Mutating a nanobody against a DUF1795 domain protein

The starting design is a 126-residue nanobody, modelled with all three CDR loops against a DUF1795 domain-containing protein from Propionibacteriales. The structures are computed, and each mutation's effect is inferred from how the predicted interface scores, with nothing measured.

Target: MAMLEVPDVFTMLVPDGWTATRSDGTYELTRPGDDGAAHVSVYERDGRPLSDEEIDGVVAQFVARTGVSEMPAITVLNEGRSQRRAVTHFTAEADGQVLGWVVFAVIWPDHLLLCSCTAGPSSPMLAESERMFASIFKPKRRLFRRG

Starting design: EVQLQASGGGLVQAGGSLRLSCAASGRNVKYQTMAWFRQAPGKEREFVTAILMYGGSTSYTDSVKGRFTISRDNAKNTVYLEMNSLKPEDTAVYYCATATLYIPGSTLKPSDMDYWGQGTQVTVSS

Folding the sequences together gives this model.
Amino acid sequence: MAMLEVPDVFTMLVPDGWTATRSDGTYELTRPGDDGAAHVSVYERDGRPLSDEEIDGVVAQFVARTGVSEMPAITVLNEGRSQRRAVTHFTAEADGQVLGWVVFAVIWPDHLLLCSCTAGPSSPMLAESERMFASIFKPKRRLFRRG
Amino acid sequence: EVQLQASGGGLVQAGGSLRLSCAASGRNVKYQTMAWFRQAPGKEREFVTAILMYGGSTSYTDSVKGRFTISRDNAKNTVYLEMNSLKPEDTAVYYCATATLYIPGSTLKPSDMDYWGQGTQVTVSS
């Protein structure tokens, strides 16, 4: 595994064989030979803590876009150090094809990450992405910035 | 595809009250964000308030906090904007809009909205 570090925002361990590219505040992660993809989107926030209901609502907005027939259970965790995590797994149909989904939100006062992986329901990318998104943490804040 | 119908605008004296409503139809509206924007003559459309339909989280622009209240009726896929202590500066066309993704505490712009309703005129006389 290799570390992807986004200074002052997050770190994430990327599985071997995955490639990450960045466009417009979103990281796309793919693996050769698999049509699935993972995305990590970064949103700036105003510093206000989110309630469990707000976190649930953010994730539900994204999940509803996938074509899922029934809203899955969304687990919201309190991880200390002002870090919250939301997790859900489900399948959904798009264009006559069943896809598996892993969706995480990782929340701090200053940022929210919306993380997703979609792939064939038996693709190893789903389990790999779950471990990858679970490895997301905020780097420690430094006293001063590099010039 | 989402369709939005706003109503409840009108003429009112400063200090008065109005209630706007916006009824939504379409797939998955109950999981979306509904918002009000307003546009005064010669100005750009600006954010007023939003509500996450799932969970009910609200946000407000600073100039309306304490005077305006957004609420929802999920059974009718409808949001309401209660406008109290109205000022001449509140005069504008009010638009309801929806987005499929909004992150509370982030900046919300007209370009973030996916669907727009017709405007309803609110005029606040001195």
């Amino acid at each position: 595994m290799a570390m992807l570090e986004v200074p002052d925002v997050f770190t994430m361990l990327v599985p071997d064989g995955w490639t990450a590219t960045r466009s417009d505040g979103t990281y796309e992660l793919t693996r050769p030979g698999d049509d699935g993809a993972a995305h990590v989107s970064v949103y700036e926030r105003d510093g206000r803590p989110l309630s469990d209901e707000e976190i649930d609502g953010v994730v539900a907005q994204f999940v509803a876009r996938t074509g899922v027939s029934e809203m899955p259970a969304i687990t919201v965790l309190n991880e200390g150090r002002s870090q919250r995590r939301a997790v859900t797994h489900f399948t959904a149909e798009a264009d006559g094809q069943v896809l598996g989904w892993v969706v995480f939100a990782v929340i701090w006062p200053d940022h929210l990450l919306l993380c997703s992986c979609t792939a064939g329901p038996s693709s190893p990318m789903l389990a790999e992405s779950e471990r990858m998104f679970a490895s997301i943490f905020k780097p420690k804040r430094r006293l001063f910035r590099r010039g | 595809e989402v369709q939005l119908q706003a109503s409840g605008g009108g003429l009112v004296q400063a200090g008065g009250s109005l209630r706007l409503s916006c009824a939504a139809s379409g797939r998955n509206v109950k999981y979306q964000t509904m918002a009000w924007f307003r546009q005064a003559p010669g100005k750009e459309r600006e954010f007023v308030t939003a509500i996450l339909m799932y969970g009910g989280s609200t946000s407000y622009t600073d100039s309306v906090k304490g005077r305006f209240t957004i609420s929802r009726d999920n059974a009718k896929n409808t949001v309401y904007l209660e406008m109290n202590s109205l000022k001449p500066e509140d005069t504008a066309v009010y638009y309801c809009a929806t987005a499929t993704l909004y992150i509370p505490g982030s900046t919300l712009k007209p370009s973030d909205m996916d669907y727009w309703g017709q405007g309803t005129q609110v005029t606040v006389s001195s």

Numbering is sequential along each chain, with no antibody scheme applied. CDR1 and CDR2 lie along a target helix that includes Glu54, Asp56, Gly57, Ala60, Gln61 and Ala64. CDR3 reaches from that helix to the target's strand residues Tyr43, Leu112 and Leu114, and its backbone hydrogen-bonds to the loop residues Arg45 and Asp46. Mutations always refer to the nanobody, and each trial is compared with the working design, the best so far.

1. What does Tyr102Lys do in CDR3, where the tyrosine's backbone hydrogen-bonds to target Gln61? The variant scores far below the starting design, and no reliable pose emerges. Lysine could make the same backbone bond, so the ring may have another role, perhaps supporting the loop's shape.

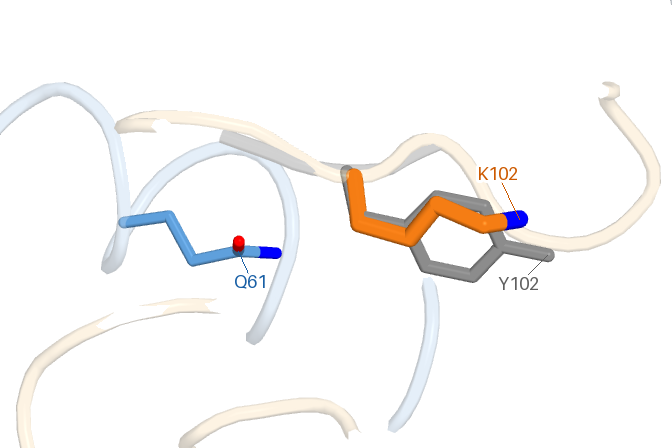
Tyr102Lys near target Gln61, with the old side chain gray, the new one orange and target residues blue. The close-ups each come from a single predicted structure, whose polar contacts are dashed; some don't hold up in repeat predictions, and the text doesn't count them.

2. How does Ile103Val fare, given that the isoleucine rests against target Tyr43, Arg45 and Leu112? It scores above the starting design and becomes the working design. Valine touches the same residues with one carbon fewer, suggesting that a compact branched side chain fits more comfortably.

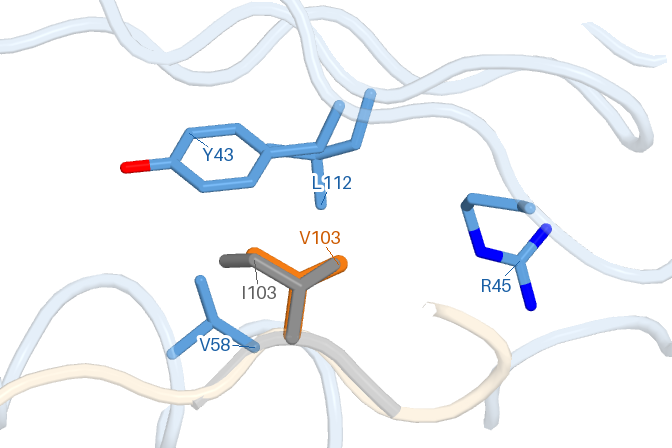
Ile103Val among target Tyr43, Arg45, Val58 and Leu112.

3. What comes of Tyr54Lys/Ser57Asn in CDR2? In the working design, Tyr54 leans on target Ala60, and Ser57 touches and hydrogen-bonds to target Glu54. The pair scores far below that design and is dropped. Lys54 forms a salt bridge with target Asp56 and Asn57 keeps the bond to Glu54, so the contacts do not explain the fall.

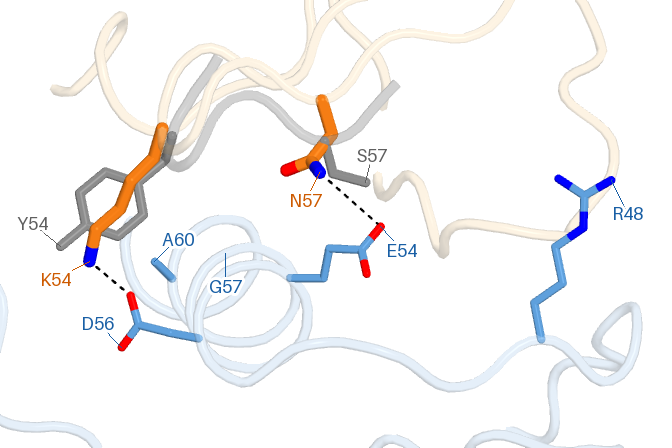
Tyr54Lys/Ser57Asn with target Arg48, Glu54, Asp56, Gly57 and Ala60.

4. What about Tyr54Lys/Tyr102Trp, replacing the ring on target Ala60 and the residue whose backbone bonds to target Gln61? This combination scores above the working design, and both mutations are carried forward. Lys54 pairs with the target's negatively charged Asp56 and touches its Gly57, while Trp102 keeps the backbone bond. Charge pairing and a larger ring may each help, though neither is isolated. Since Lys54 appears here too, Asn57 becomes the likelier culprit in trial 3.

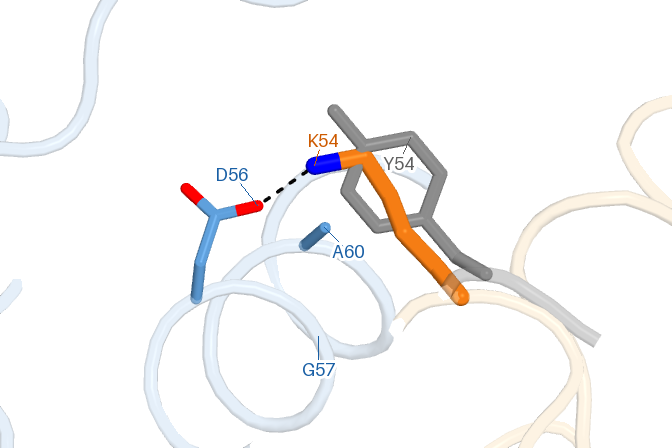
Tyr54Lys beside target Asp56, Gly57 and Ala60.

5. Where does Ala99His/Trp102Ser leave the design? Ala99 only grazes target Gln61, to which the Trp102 backbone bonds. The result scores far below the working design. His99 adds little contact and Ser102 retains the bond, but further along CDR3 the backbone bonds to target Arg45 and Asp46 disappear. Either the added bulk or the missing ring could be disturbing the loop.

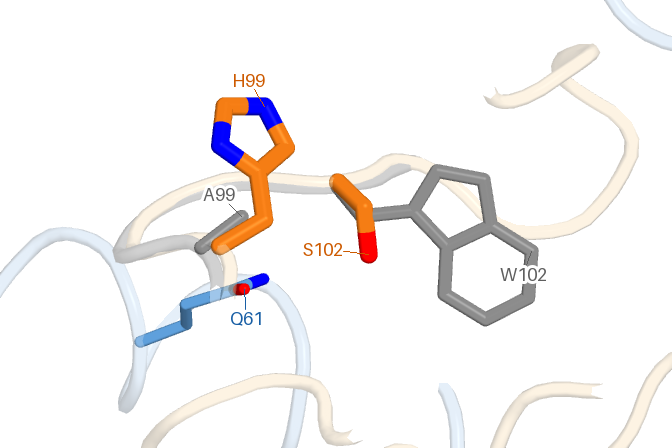
Ala99His/Trp102Ser around target Gln61.

6. What happens with Leu52Arg/Pro104Phe? Leu52 lies on the target's Gly57, Val58 and Gln61, while Pro104 touches Val58 and bonds through its backbone to Arg45. Together the mutations score far below the working design. Arg52 gains a hydrogen bond to Gln61 and Phe104 reaches target Leu50, but the Arg45 bond is lost and nanobody Leu101 leaves target Leu114. Larger residues may crowd this area, or the loop may need proline's rigidity.

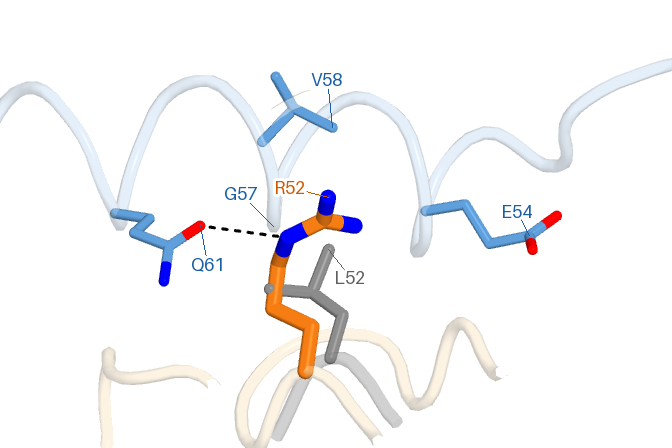
Leu52Arg against target Glu54, Gly57, Val58 and Gln61.

7. How does the interface respond to Leu101Val/Trp102Phe? Leu101 contacts target Gln61 and Leu114, and Trp102 supplies a backbone bond to Gln61. This variant scores far below the working design. Val101 touches target Tyr43 instead, Phe102 loses the bond, and the backbone bonds to target Arg45 and Asp46 also go. Valine may be too short to anchor the loop, or phenylalanine a poor substitute for tryptophan.

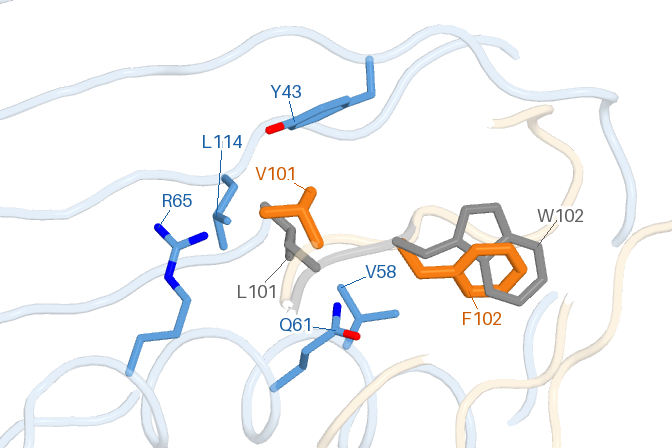
Leu101Val/Trp102Phe with target Tyr43, Val58, Gln61, Arg65 and Leu114.

8. What is the effect of Leu52Asn/Trp102Ser, which changes the leucine on target Gly57, Val58 and Gln61 and the tryptophan bonded to Gln61? The pair scores far below the working design. Ser102 again keeps the backbone bond, but Asn52 hardly reaches the helix and nanobody Ser57 loses its bond to target Glu54. Losing hydrophobic bulk at either mutated position could be responsible.

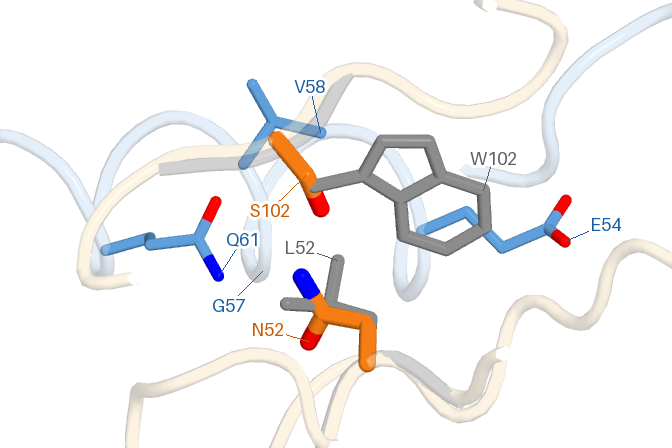
Leu52Asn/Trp102Ser near target Glu54, Gly57, Val58 and Gln61.

9. What does Tyr31Lys do in CDR1, where the ring covers target Ala64 and Met71? On its own, it scores far below the working design. Lysine still touches both, but nanobody Asn28 loses its hydrogen bond to the Ala64 backbone. A flexible, charged chain probably covers this nonpolar patch less well than a flat ring.

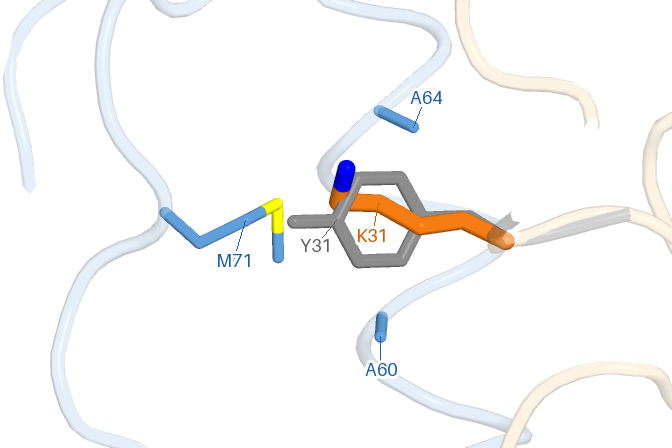
Tyr31Lys beside target Ala60, Ala64 and Met71.

10. How does Ala99Gly/Gly105Pro compare? Ala99 brushes target Gln61, and Gly105 makes a backbone-to-backbone hydrogen bond with target Asp46. The variant scores below the working design. Pro105 rests on Arg45 and Asp46 without that bond, and proline has no backbone NH to donate. That is a plausible cost, although Gly99 might also loosen the loop.

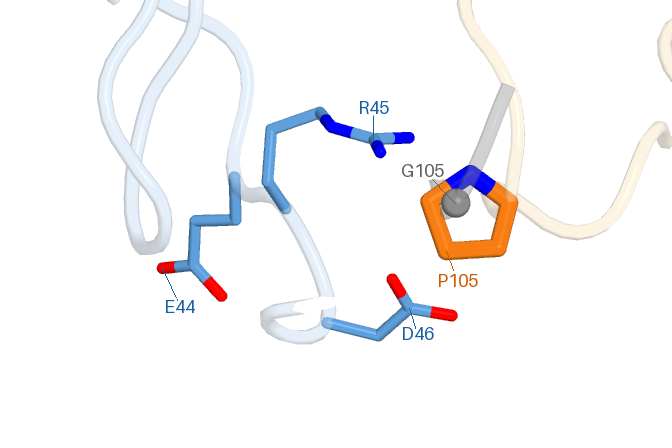
Gly105Pro next to target Glu44, Arg45 and Asp46.

11. What follows from Tyr31Asn/Val103Ala, with Tyr31 on target Ala64 and Met71, and Val103 on target Tyr43, Arg45 and Leu112? These score below the working design. Asn31 no longer reaches Met71, and Ala103 loses Arg45. Both side chains may be too small for their sites, so the gain from trimming isoleucine to valine need not extend to alanine.

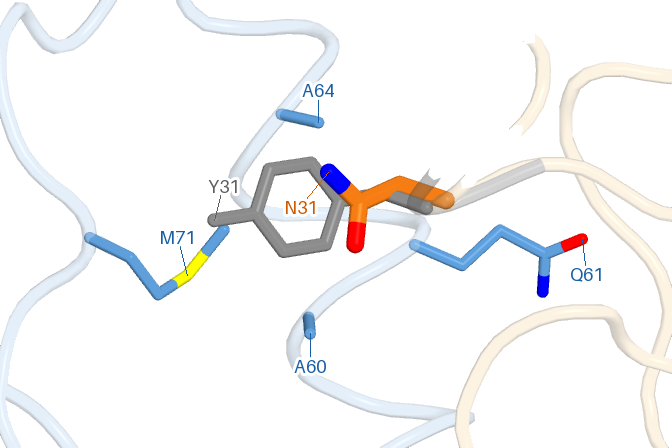
Tyr31Asn with target Ala60, Gln61, Ala64 and Met71.

12. And Gly105Asn, at the glycine that pairs its backbone with that of target Asp46? It scores below the working design. Asparagine hydrogen-bonds to Asp46, but the backbone pairing is gone, as is the bond from nanobody Pro104 to target Arg45. Having no side chain probably lets glycine bring the two loops close together.

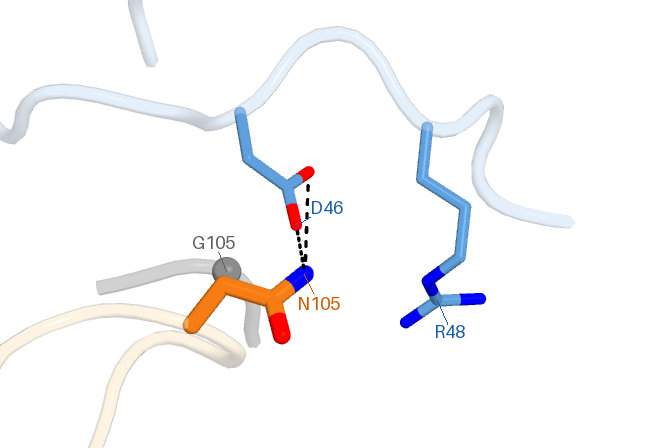
Gly105Asn near target Asp46 and Arg48.

13. What does Leu101Phe change, where leucine meets target Gln61 and Leu114? It scores about level with the working design, which keeps its leucine. The ring holds those contacts and adds target Tyr43, Val58 and Phe62. There seems to be room for a larger hydrophobic residue, but wider contact brings no predicted gain.

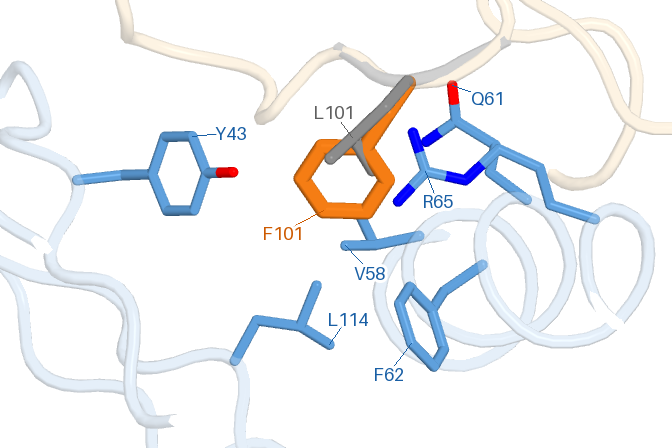
Leu101Phe among target Tyr43, Val58, Gln61, Phe62, Arg65 and Leu114.

14. How does Leu52Ile/Ser57Gly turn out? Leu52 sits on target Gly57, Val58 and Gln61, and Ser57 hydrogen-bonds to target Glu54. The pair scores above the working design and takes its place. Ile52 keeps the same partners, while Gly57 gives up the bond and scarcely meets Glu54. Isoleucine may fit the helix better, or glycine may let CDR2 settle, but the contacts show no clear gain.

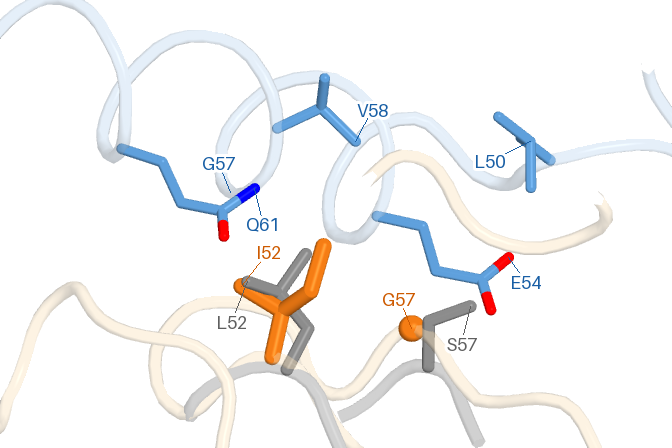
Leu52Ile/Ser57Gly with target Leu50, Glu54, Gly57, Val58 and Gln61.

15. What results from Lys54Asn/Gly57Asn, replacing the lysine paired with target Asp56 and the glycine that skims target Glu54? The variant scores below the working design. Asn54 cannot form the salt bridge, Asn57 presses on Glu54, and a backbone bond from nanobody Thr58 to target Arg48 is lost. The missing charge could matter, as could asparagine at 57, echoing trial 3.

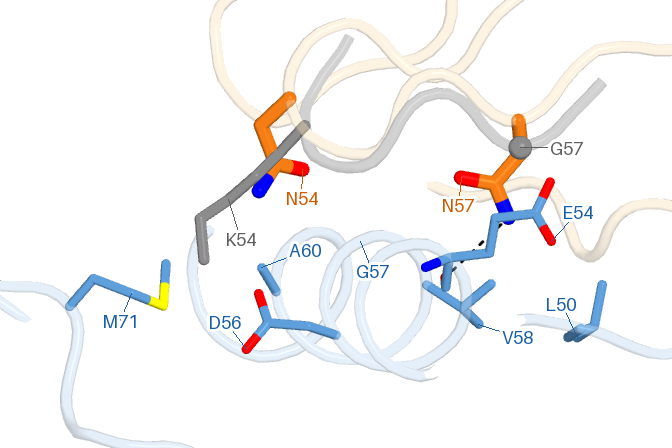
Lys54Asn/Gly57Asn near target Glu54, Asp56, Gly57 and Ala60.

16. What does Leu101Ile/Gly105Tyr do, given Leu101's contacts with target Gln61 and Leu114 and Gly105's backbone bond with target Asp46? It scores far below the working design. The nanobody shifts position, leaving Ile101 just brushing target Arg65 and Tyr105 against target Thr26, with the bonds to Arg45, Asp46 and Arg48 gone. Tyrosine may not fit where glycine sat, and isoleucine, branched near the backbone like valine, may suit position 101 poorly.

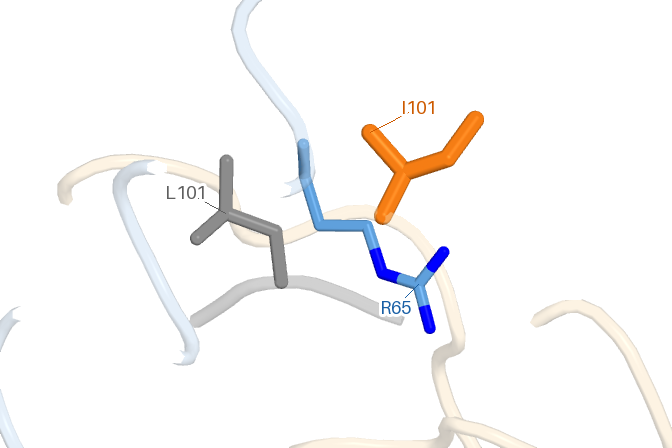
Leu101Ile near target Arg65, with the old binder laid onto the new pose.

The best design comes from trial 14 and carries Leu52Ile/Tyr54Lys/Ser57Gly/Tyr102Trp/Ile103Val. It scores far above the start and has a confidently predicted interface, though whether it really binds is unknown.

Final design: EVQLQASGGGLVQAGGSLRLSCAASGRNVKYQTMAWFRQAPGKEREFVTAIIMKGGGTSYTDSVKGRFTISRDNAKNTVYLEMNSLKPEDTAVYYCATATLWVPGSTLKPSDMDYWGQGTQVTVSS

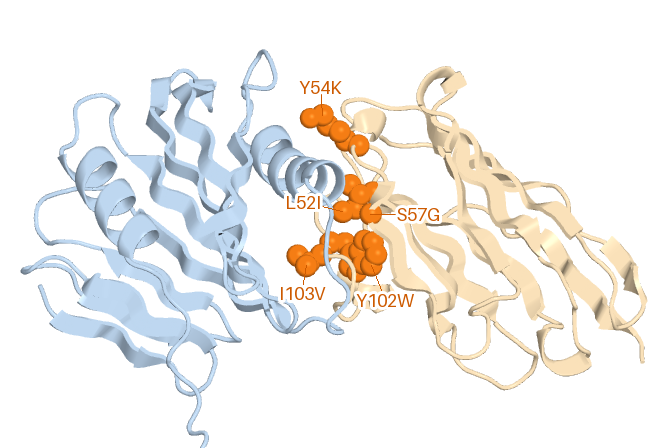
The final complex, with the target pale blue, the binder pale orange and side chains that differ from the start as orange spheres.

Along the target's helix, the predictions favor a nanobody with an aromatic residue at 31 over Ala64 and Met71, a branched hydrophobic residue at 52, lysine at 54 facing Asp56, and glycine at 57. The support for 52, 54 and 57 comes from paired mutations. Nanobody Thr33 and Thr100, never varied, also contact this helix, at Gln61 and Arg65.

In CDR3, they favor leucine or phenylalanine at 101 against target Leu114, tryptophan or tyrosine at 102, valine at 103, and Pro104 and Gly105 with their backbone bonds to target Arg45 and Asp46. They argue against lysine at 31 or 102 and against replacing Gly105, and less directly against asparagine at 57, serine at 102, and valine or isoleucine at 101. Above all, they favor keeping CDR3's backbone bonds to the target loop, since every variant that loses them scores lower, whatever contacts it gains.